# Editing a minibinder against a toluene tolerance protein

The binder covers a mixed surface of helices, strands and loops on the toluene tolerance protein from Desulfobacterales. Aromatic and aliphatic side chains lie there alongside polar and charged ones. The binder, a 67-residue miniprotein, meets this surface with helix 3, helix 4 and the loop between them.

Target sequence: MLLGFSAVLAETRPPMQTVKERIDQIITVLNDPQYHAPAKKEAQRDKIWEIASPMFDFMEISRRTVGSNWEKFTEEEKERFTAIFTRFLGNSYIDKMQGEYHNEQIVYVKELVREPQALVQTRLVREGAGMPIDYRMKLEDGEWKIYDILVENGVSIVQNYRVQFQSILQKEPPSHLIKRLEDKLKA

Starting binder sequence: DFAKKFASNPKIIKELESILEKYGDDPLVQSILFFLSPQQIFDDDKAKNEFAKRLIKVLKRIIKRQQ

Backbone model:
């Protein structure tokens, strides 16, 4: 038993397996009839977030999204921005999944691993049409975590946010960007 | 109406409305709108119009690829 346990601890799950397990669980929750009543949608959102959030390195996403201006943030500002931006991302995409999921299938195409980085390539298939969705991942503390998502031939989610944030940060300090995001969330 | 969420320039609104009127039911267009529409965070005119231009560019590329 000790040898089996040690072997399990030494093995890092492949990036694709990590992504597939979490996405399949999210799809299962989206299809689960227990959540289809309107009164159950908050519980469904919480469940999807519980499954999805460990997939991501939100501090790394935030750092890459802010770009070189990250050095202007205090440590408290980095934590607050990450928390607010994480809530914004979660709220925005989970709400859309709940409203717009229509039995799409995920095809897991391949993974390209160049440690400590990887790219997991998938296709989102609906009614025979497929859209490439690729996950940029980094190995940290024995776990593969997503730090960017690329849709349709390399359109980076992080890069699109970065353009907007850098435009604001040219004219305003980090505290003002954080306040704008807080106001958007009304938190 | 949907296009006005993403743009304030009348020419950009008209272009986006034209694409969505003709192709809005296309599954790939719907998927792109799903992934990209939450990225429009800020609602000043410059930010909206720049985002809308990027969205239109991506949508046109997908539509062209299917032809």
């Amino acid at each position: 038993m000790l040898l089996g346990f040690s072997a399990v601890l030494a093995e890092t799950r492949p990036p694709m397996q990590t992504v597939k397990e979490r996405i399949d669980q999210i799809i299962t929750v989206l299809n689960d009839p227990q959540y289809h009543a309107p009164a159950k949608k908050e519980a469904q959102r919480d469940k999807i977030w519980e499954i999805a959030s460990p997939m991501f390195d939100f501090m790394e996403i935030s750092r890459r999204t802010v770009g070189s201006n990250w050095e202007k943030f205090t440590e408290e500002e980095k934590e607050r921005f990450t928390a607010i931006f994480t809530r914004f991302l979660g709220n925005s995409y989970i709400d859309k999944m709940q409203g717009e999921y229509h039995n799409e299938q995920i095809v897991y195409v391949k993974e390209l691993v160049r440690e400590p980085q990887a790219l997991v390539q998938t296709r989102l298939v609906r009614e025979g049409a497929g859209m490439p969705i690729d996950y940029r991942m980094k190995l940290e503390d024995g776990e593969w975590k997503i730090y960017d998502i690329l849709v349709e031939n390399g359109v980076s989610i992080v890069q699109n946010y970065r353009v907007q944030f850098q435009s604001i940060l040219q004219k305003e300090p980090p505290s003002h960007l954080i306040k704008r995001l807080e106001d958007k969330l009304k938190a | 109406d949907f296009a006005k969420k993403f743009a304030s320039n009348p020419k950009i609104i008209k272009e986006l409305e034209s694409i969505l009127e003709k192709y809005g039911d296309d599954p790939l267009v719907q998927s792109i709108l799903f992934f990209l529409s939450p990225q429009q965070i800020f609602d000043d005119d410059k930010a909206k119009n720049e985002f809308a231009k990027r969205l239109i560019k991506v949508l046109k590329r997908i539509i062209k690829r299917q032809q």

Every structure and every effect on binding described here comes from computation, not from measurement. Each round edits the working design, meaning the best design so far.

## Round 1: Q39H + I62V

Binder Q39, at the end of helix 3, lies against target Y161 and hydrogen bonds to N160 and the backbone of I157. Binder I62, in helix 4, touches target E152. With histidine and valine in their places, predicted affinity is about unchanged, and neither edit is kept.

H39 still touches N160 and retains a backbone bond to target Q164, while V62 still reaches E152. The glutamine's side-chain bonds may be worth little, or new contacts, such as binder D44 bonding to target S167, may offset their loss.

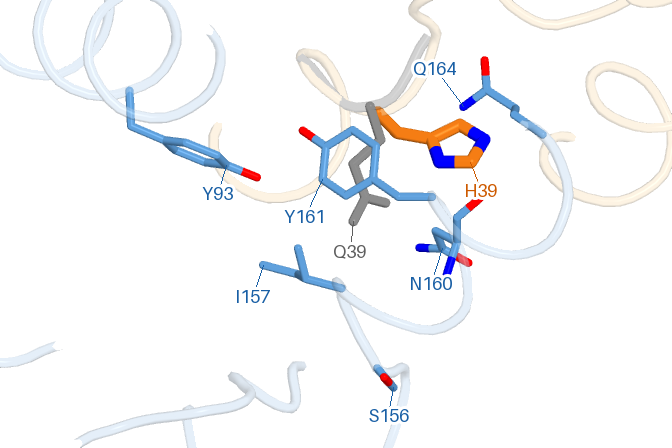
Q39H is shown with the old side chain in gray, the new one in orange, and target residues including I157, N160, Y161 and Q164 in blue. These views use one predicted model apiece and draw its polar contacts as dashes; the text follows the consensus of the predictions, so the two can differ.

## Round 2: L28V + L33K

In helix 3, L28 rests on target strand residues A129, G130 and M131, while L33 only grazes target K96. The edited binder ranks about level with the starting design, which stays in place.

The shorter V28 leaves M131 and makes only faint contacts, and K33 remains at the fringe near K96. The leucine's close fit against the strand therefore appears dispensable.

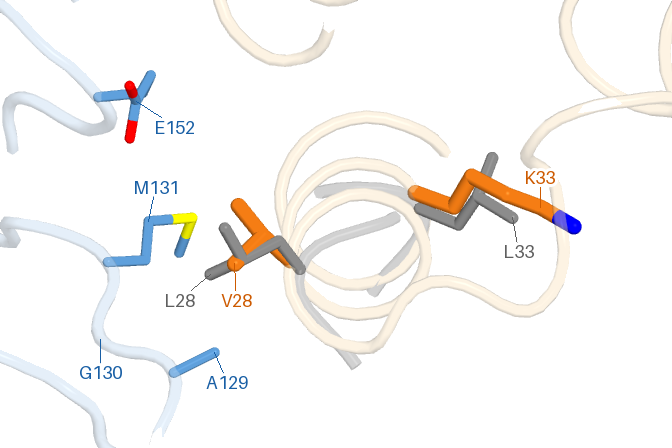
The close-up of L28V + L33K includes target A129, G130, M131 and E152.

## Round 3: F35K

The ring of binder F35 sits among target strand residues L124, M131, I133 and V151, and its backbone hydrogen bonds to target Y93. Predicted affinity decreases with lysine here, so F35 stays.

The model cannot place this variant reliably, leaving its contacts unknown. A likely cause of the loss is the cost of putting a charge where an aromatic ring had covered nonpolar side chains.

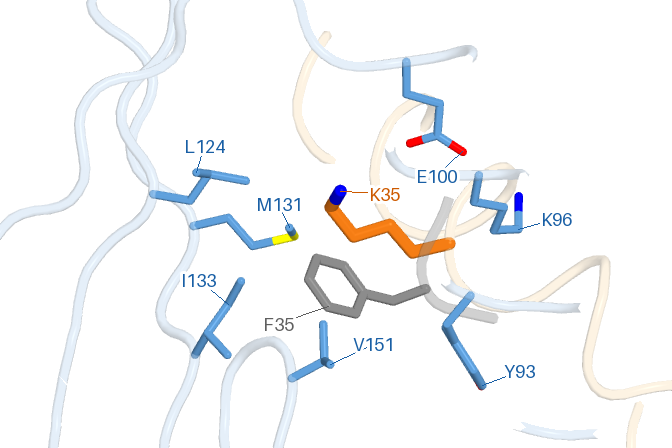
F35K is shown with target residues including Y93, L124, M131, I133 and V151.

## Round 4: I32A + Q39G

Both edits shrink helix 3 residues: I32 contacts target M131 and E152, and Q39 contacts target I157, N160, Y161 and Q164. The result is a large predicted gain, and I32A + Q39G becomes the working design.

A32 and G39 themselves hardly reach the target. However, binder F34 now meets target Y93, and binder L36 touches target N160 and bonds to it through its backbone. Less bulk may let the helix settle more favorably, though the two edits' contributions cannot be separated.

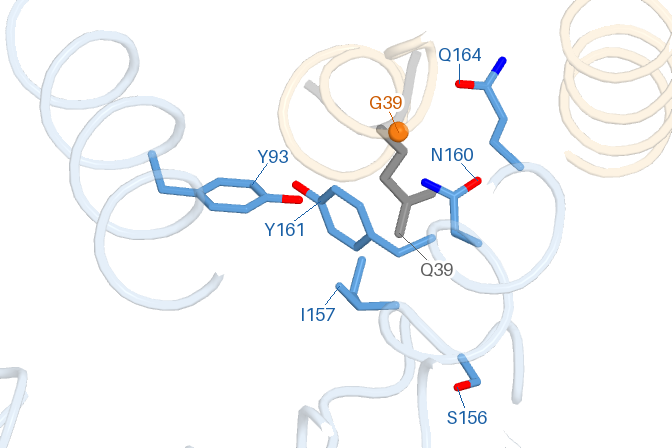
Q39G appears with target Y93, S156, I157, N160, Y161 and Q164.

## Round 5: R61A

From helix 4, R61 hydrogen bonds to the backbone of target loop residues E152 and N153. The alanine variant ranks worse and is set aside.

A61 merely brushes N153. Arginine is long and can donate hydrogen bonds to backbone carbonyls, so losing this hold on the loop probably accounts for the decrease.

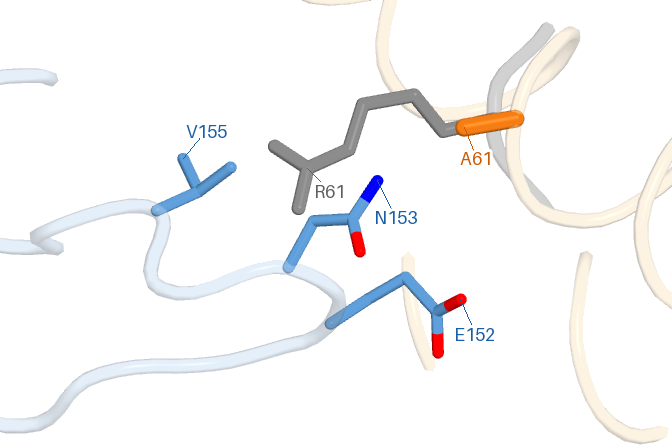
R61A is shown beside target E152, N153 and V155.

## Round 6: F34Y + R65Q

Binder F34 lies against target Y93, K96, M97 and E100. Binder R65 forms a salt bridge with target E152, although it is also near the like charge of target R123. By the model, the edited binder is far less likely to bind, and both edits are dropped.

Y34 loses contact with Y93, and Q65 gives up the salt bridge, scarcely reaching E152. Binder F35 also parts from target V151. The added hydroxyl, the missing charge or both could be responsible.

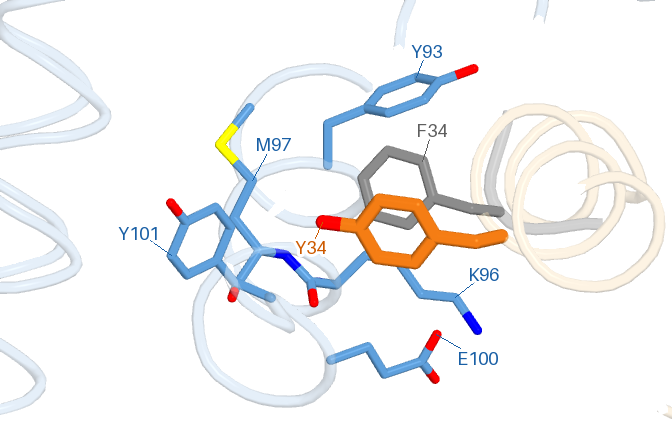
F34Y is shown with target Y93, K96, M97, E100 and Y101.

## Round 7: F51V

F51, in helix 4, rests its ring on the polar target residues N160 and Q164. Predicted affinity increases with valine, and F51V joins I32A + Q39G in the working design.

V51 touches the same residues, while helix 3 changes its contacts. Binder L36 trades target N160 for V151, and the backbones of binder P38 and G39 bond to target Y161 and Q164, respectively. A compact side chain seems to preserve contact while leaving room for the neighboring backbone to fit.

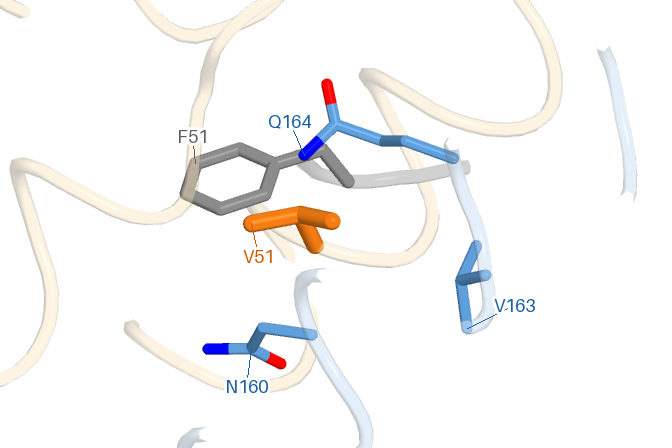
F51V appears beside target N160, V163 and Q164.

## Round 8: F42Q + R61N

F42, in the binder's loop, nestles among target F165, I168, L177, R180, L181 and K184, while R61 holds the target backbone at E152 and N153. Replacing both brings a predicted loss, so the working design stands.

Q42 keeps I168 and adds a hydrogen bond to target S167 but leaves the rest of that pocket. N61 touches E152 without the backbone bonds. Reduced nonpolar burial plausibly contributes, but round 5 suggests that removing R61 could be enough by itself.

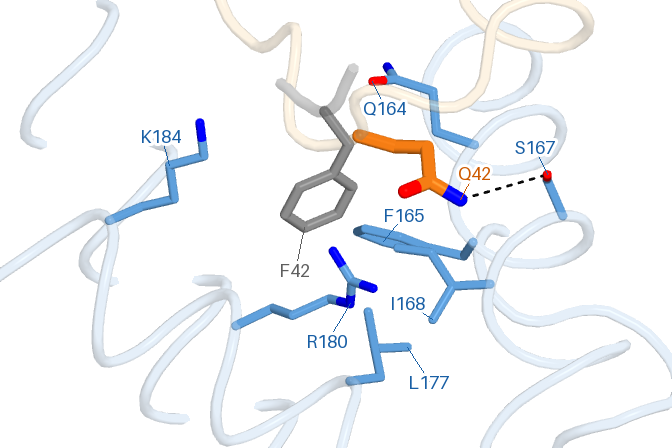
F42Q is shown among target Q164, F165, S167, I168, L177, R180 and K184.

## Round 9: A47Y + R65W

These edits place large rings at opposite ends of helix 4. A47 touches target V163 and Q164, and R65 pairs with target E152 and bonds to the backbone of G130. The variant ranks far worse and is discarded.

Y47 lies against target Q164 and S167, while W65 finds no lasting contact. Binder I41 and F42 no longer rest against target K184. Tyrosine may disturb the adjoining binder loop, and the lost salt bridge may also matter, despite a new one between binder D44 and target R180.

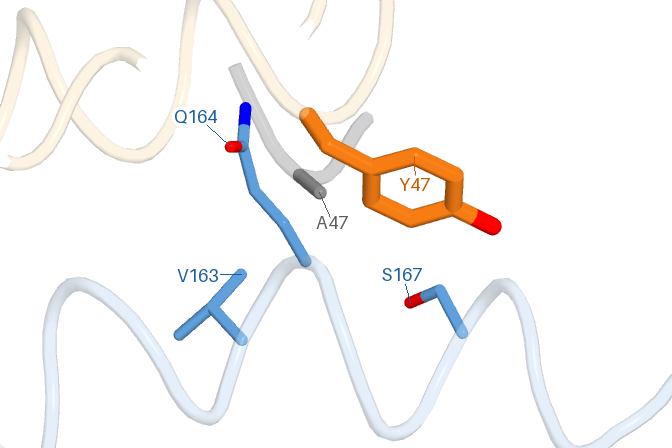
A47Y is shown with target V163, Q164 and S167.

## Round 10: F35D

In the working design, F35 contacts target M131, I133, V151 and I157. Aspartate causes a large predicted loss and is not kept.

D35 retains the backbone bond to target Y93, but of the nonpolar contacts only V151 remains. With both lysine and aspartate disfavored, this patch appears to need a bulky hydrophobic partner and to tolerate neither charge.

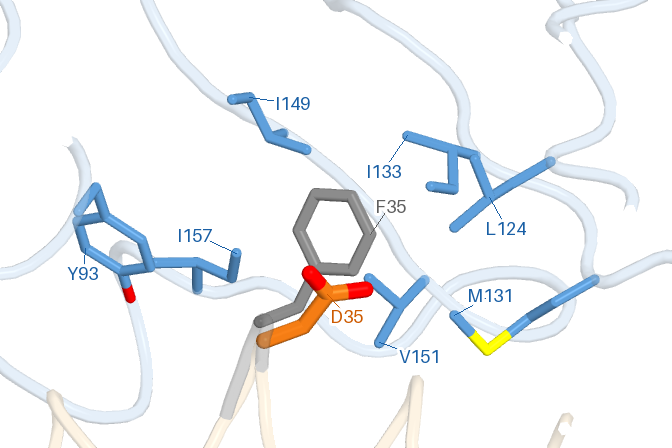
F35D appears with target residues including Y93, M131, I133, V151 and I157.

## Round 11: A32F + E50D

Binder A32 only skims target M131, and E50, in helix 4, leans on target V163. Predicted affinity decreases sharply with this pair, and the working design is unchanged.

F32 reaches target V151, which binder L36 no longer touches, and the shorter D50 nearly loses V163. Binder F34 leaves target Y93, and the bond from binder P38 to target Y161 disappears. The new ring may be displacing helix 3, although this round does not isolate it.

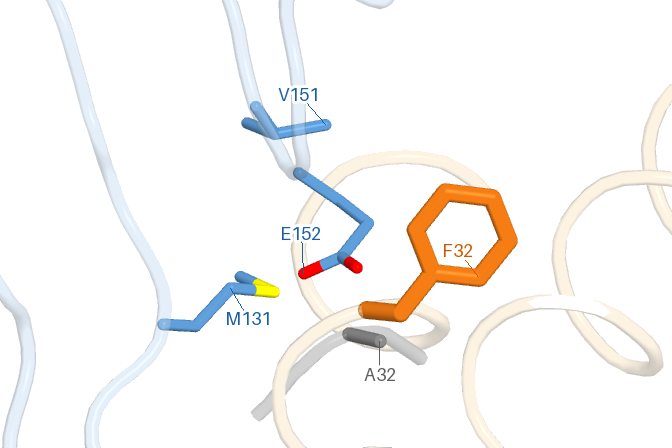
A32F is shown near target M131, V151 and E152.

## Round 12: L28M + E50D

L28 covers target A129, G130 and M131, and E50 again starts against target V163. The model finds the variant about as likely to bind as the working design, and it is not carried forward.

M28 keeps the strand contacts and extends to target R126, while D50 again draws back from V163. Unless the edits cancel, both are tolerated, which points to A32F as the likelier source of the loss in round 11.

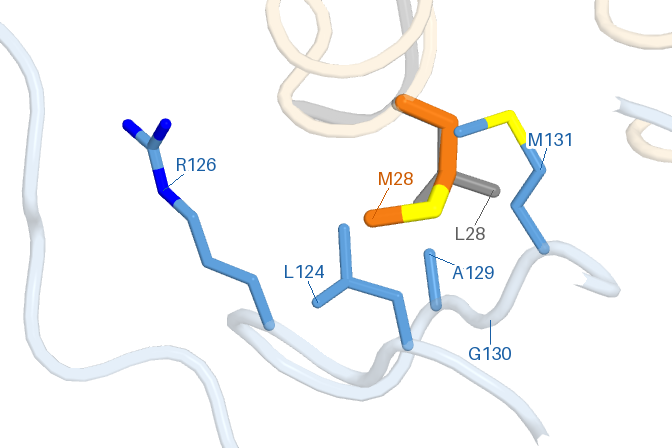
L28M is shown with target L124, R126, A129, G130 and M131.

## Round 13: F34V + R54I

F34 sits against target Y93, K96 and M97. R54, in helix 4, runs along target Q159 and hydrogen bonds to N160 and the backbone of S156. Together the edits rank worse, and neither is retained.

V34 touches only target E100, and I54 meets target N160 and V163 without hydrogen bonding. Either the lost aromatic contact or the lost polar bonds could explain the result.

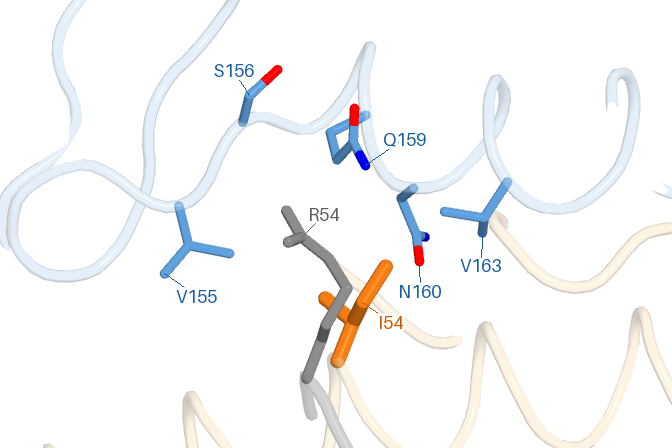
R54I appears with target V155, S156, Q159, N160 and V163.

## Round 14: G39M + A47N

G39 bonds through its backbone to target Q164, and A47 lies against target V163 and Q164. Enlarging both makes the binder less likely to bind, by the model, so the small residues stay.

M39 adds contact with target N160, and N47 hydrogen bonds to Q164. Yet binder F35 loses target I157, and binder F42 loses target K184 and its backbone bond to Q164. The added bulk may buy local contacts at the expense of the fit around these rings.

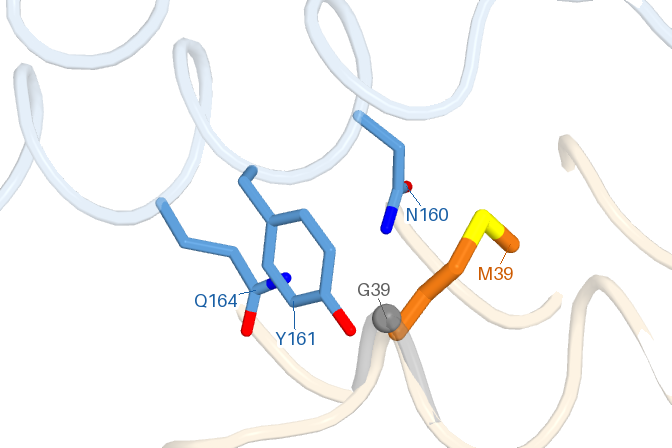
G39M is shown beside target N160, Y161 and Q164.

## Round 15: Q30W

Q30, in helix 3, hydrogen bonds to target R126. A large predicted loss follows its replacement with tryptophan, and glutamine is retained.

W30 spreads over target E100, E104 and R126 but lacks the hydrogen bond. Farther away, binder P38 loses its bond to target Y161, and binder V51 leaves target N160. A bulky ring probably suits this charged patch poorly and shifts the rest of the interface.

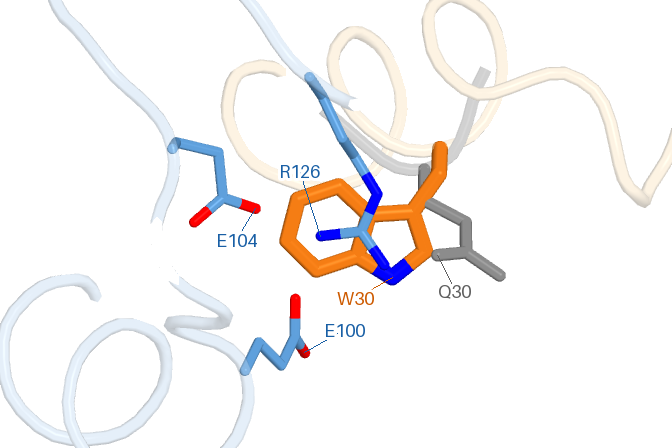
Q30W is shown with target E100, E104 and R126.

## Round 16: F34Y + V51A

F34 contacts target Y93, K96 and M97, while V51 contacts target N160 and Q164. Predicted affinity decreases greatly, and the pair is dropped.

Y34 keeps its neighbors and adds a hydrogen bond to the backbone of Y93, whereas A51 is left with only a glancing contact to N160. Alanine may be too small here. F34Y has now appeared in two large losses, but never alone, and its contacts in this round do not explain a penalty.

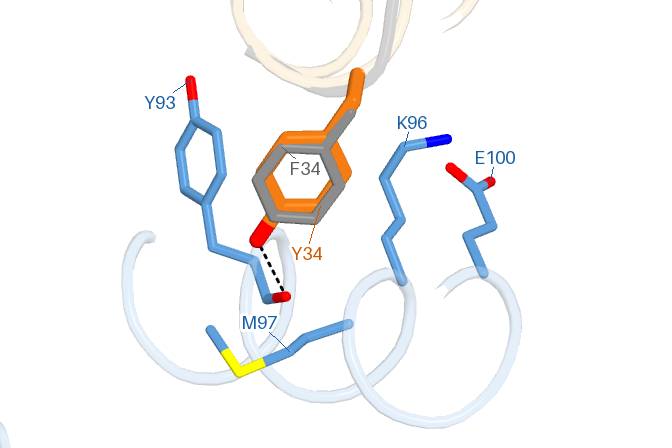
F34Y appears with target Y93, K96, M97 and E100.

## The final design: I32A + Q39G + F51V

The best design overall carries the edits from rounds 4 and 7. It ranks far better than the start, and its interface is predicted with confidence.

Final binder sequence: DFAKKFASNPKIIKELESILEKYGDDPLVQSALFFLSPGQIFDDDKAKNEVAKRLIKVLKRIIKRQQ

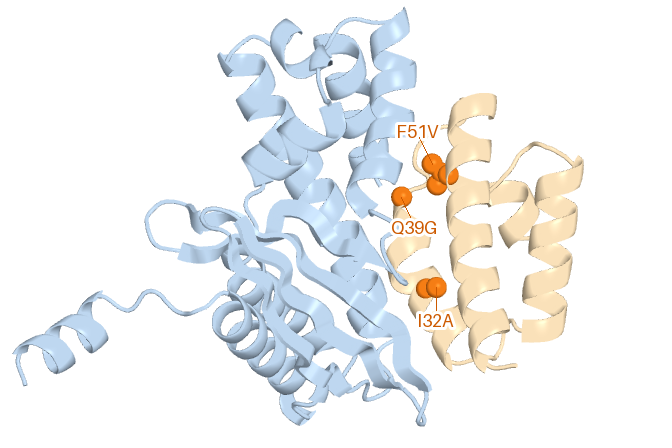
The whole final complex shows the target in pale blue, the binder in pale orange and the changes I32A + Q39G + F51V as orange spheres.

## What this target wants from a binder

The predictions favor hydrophobic anchors. The clearest is binder F35 against target M131, I133, V151 and I157, where a charge of either sign lowers predicted affinity. Binder I41 and F42 occupy the region around target F165, and F34 covers target Y93, K96 and M97. Phenylalanine is preferred at 34 and 42, though only paired edits support this, and I41 is untested.

Around these anchors, the model favors polar side chains with enough reach to make specific bonds. Single edits support Q30 opposite target R126 and R61 at the target's E152 and N153 backbone. Paired edits suggest the same for R54 near target S156 and N160, and for R65 with target E152.

Between them, the predictions favor small binder residues: alanine at 32 and 47, glycine at 39 and valine at 51, with only the advantage of valine over phenylalanine shown in isolation. Binder positions 28, 33, 50 and 62 appear to tolerate the changes tried. By the model, the things to avoid are charge at 35, a large ring at 30, removal of the helix 4 arginines, and added bulk at the small positions, even when it creates new local contacts.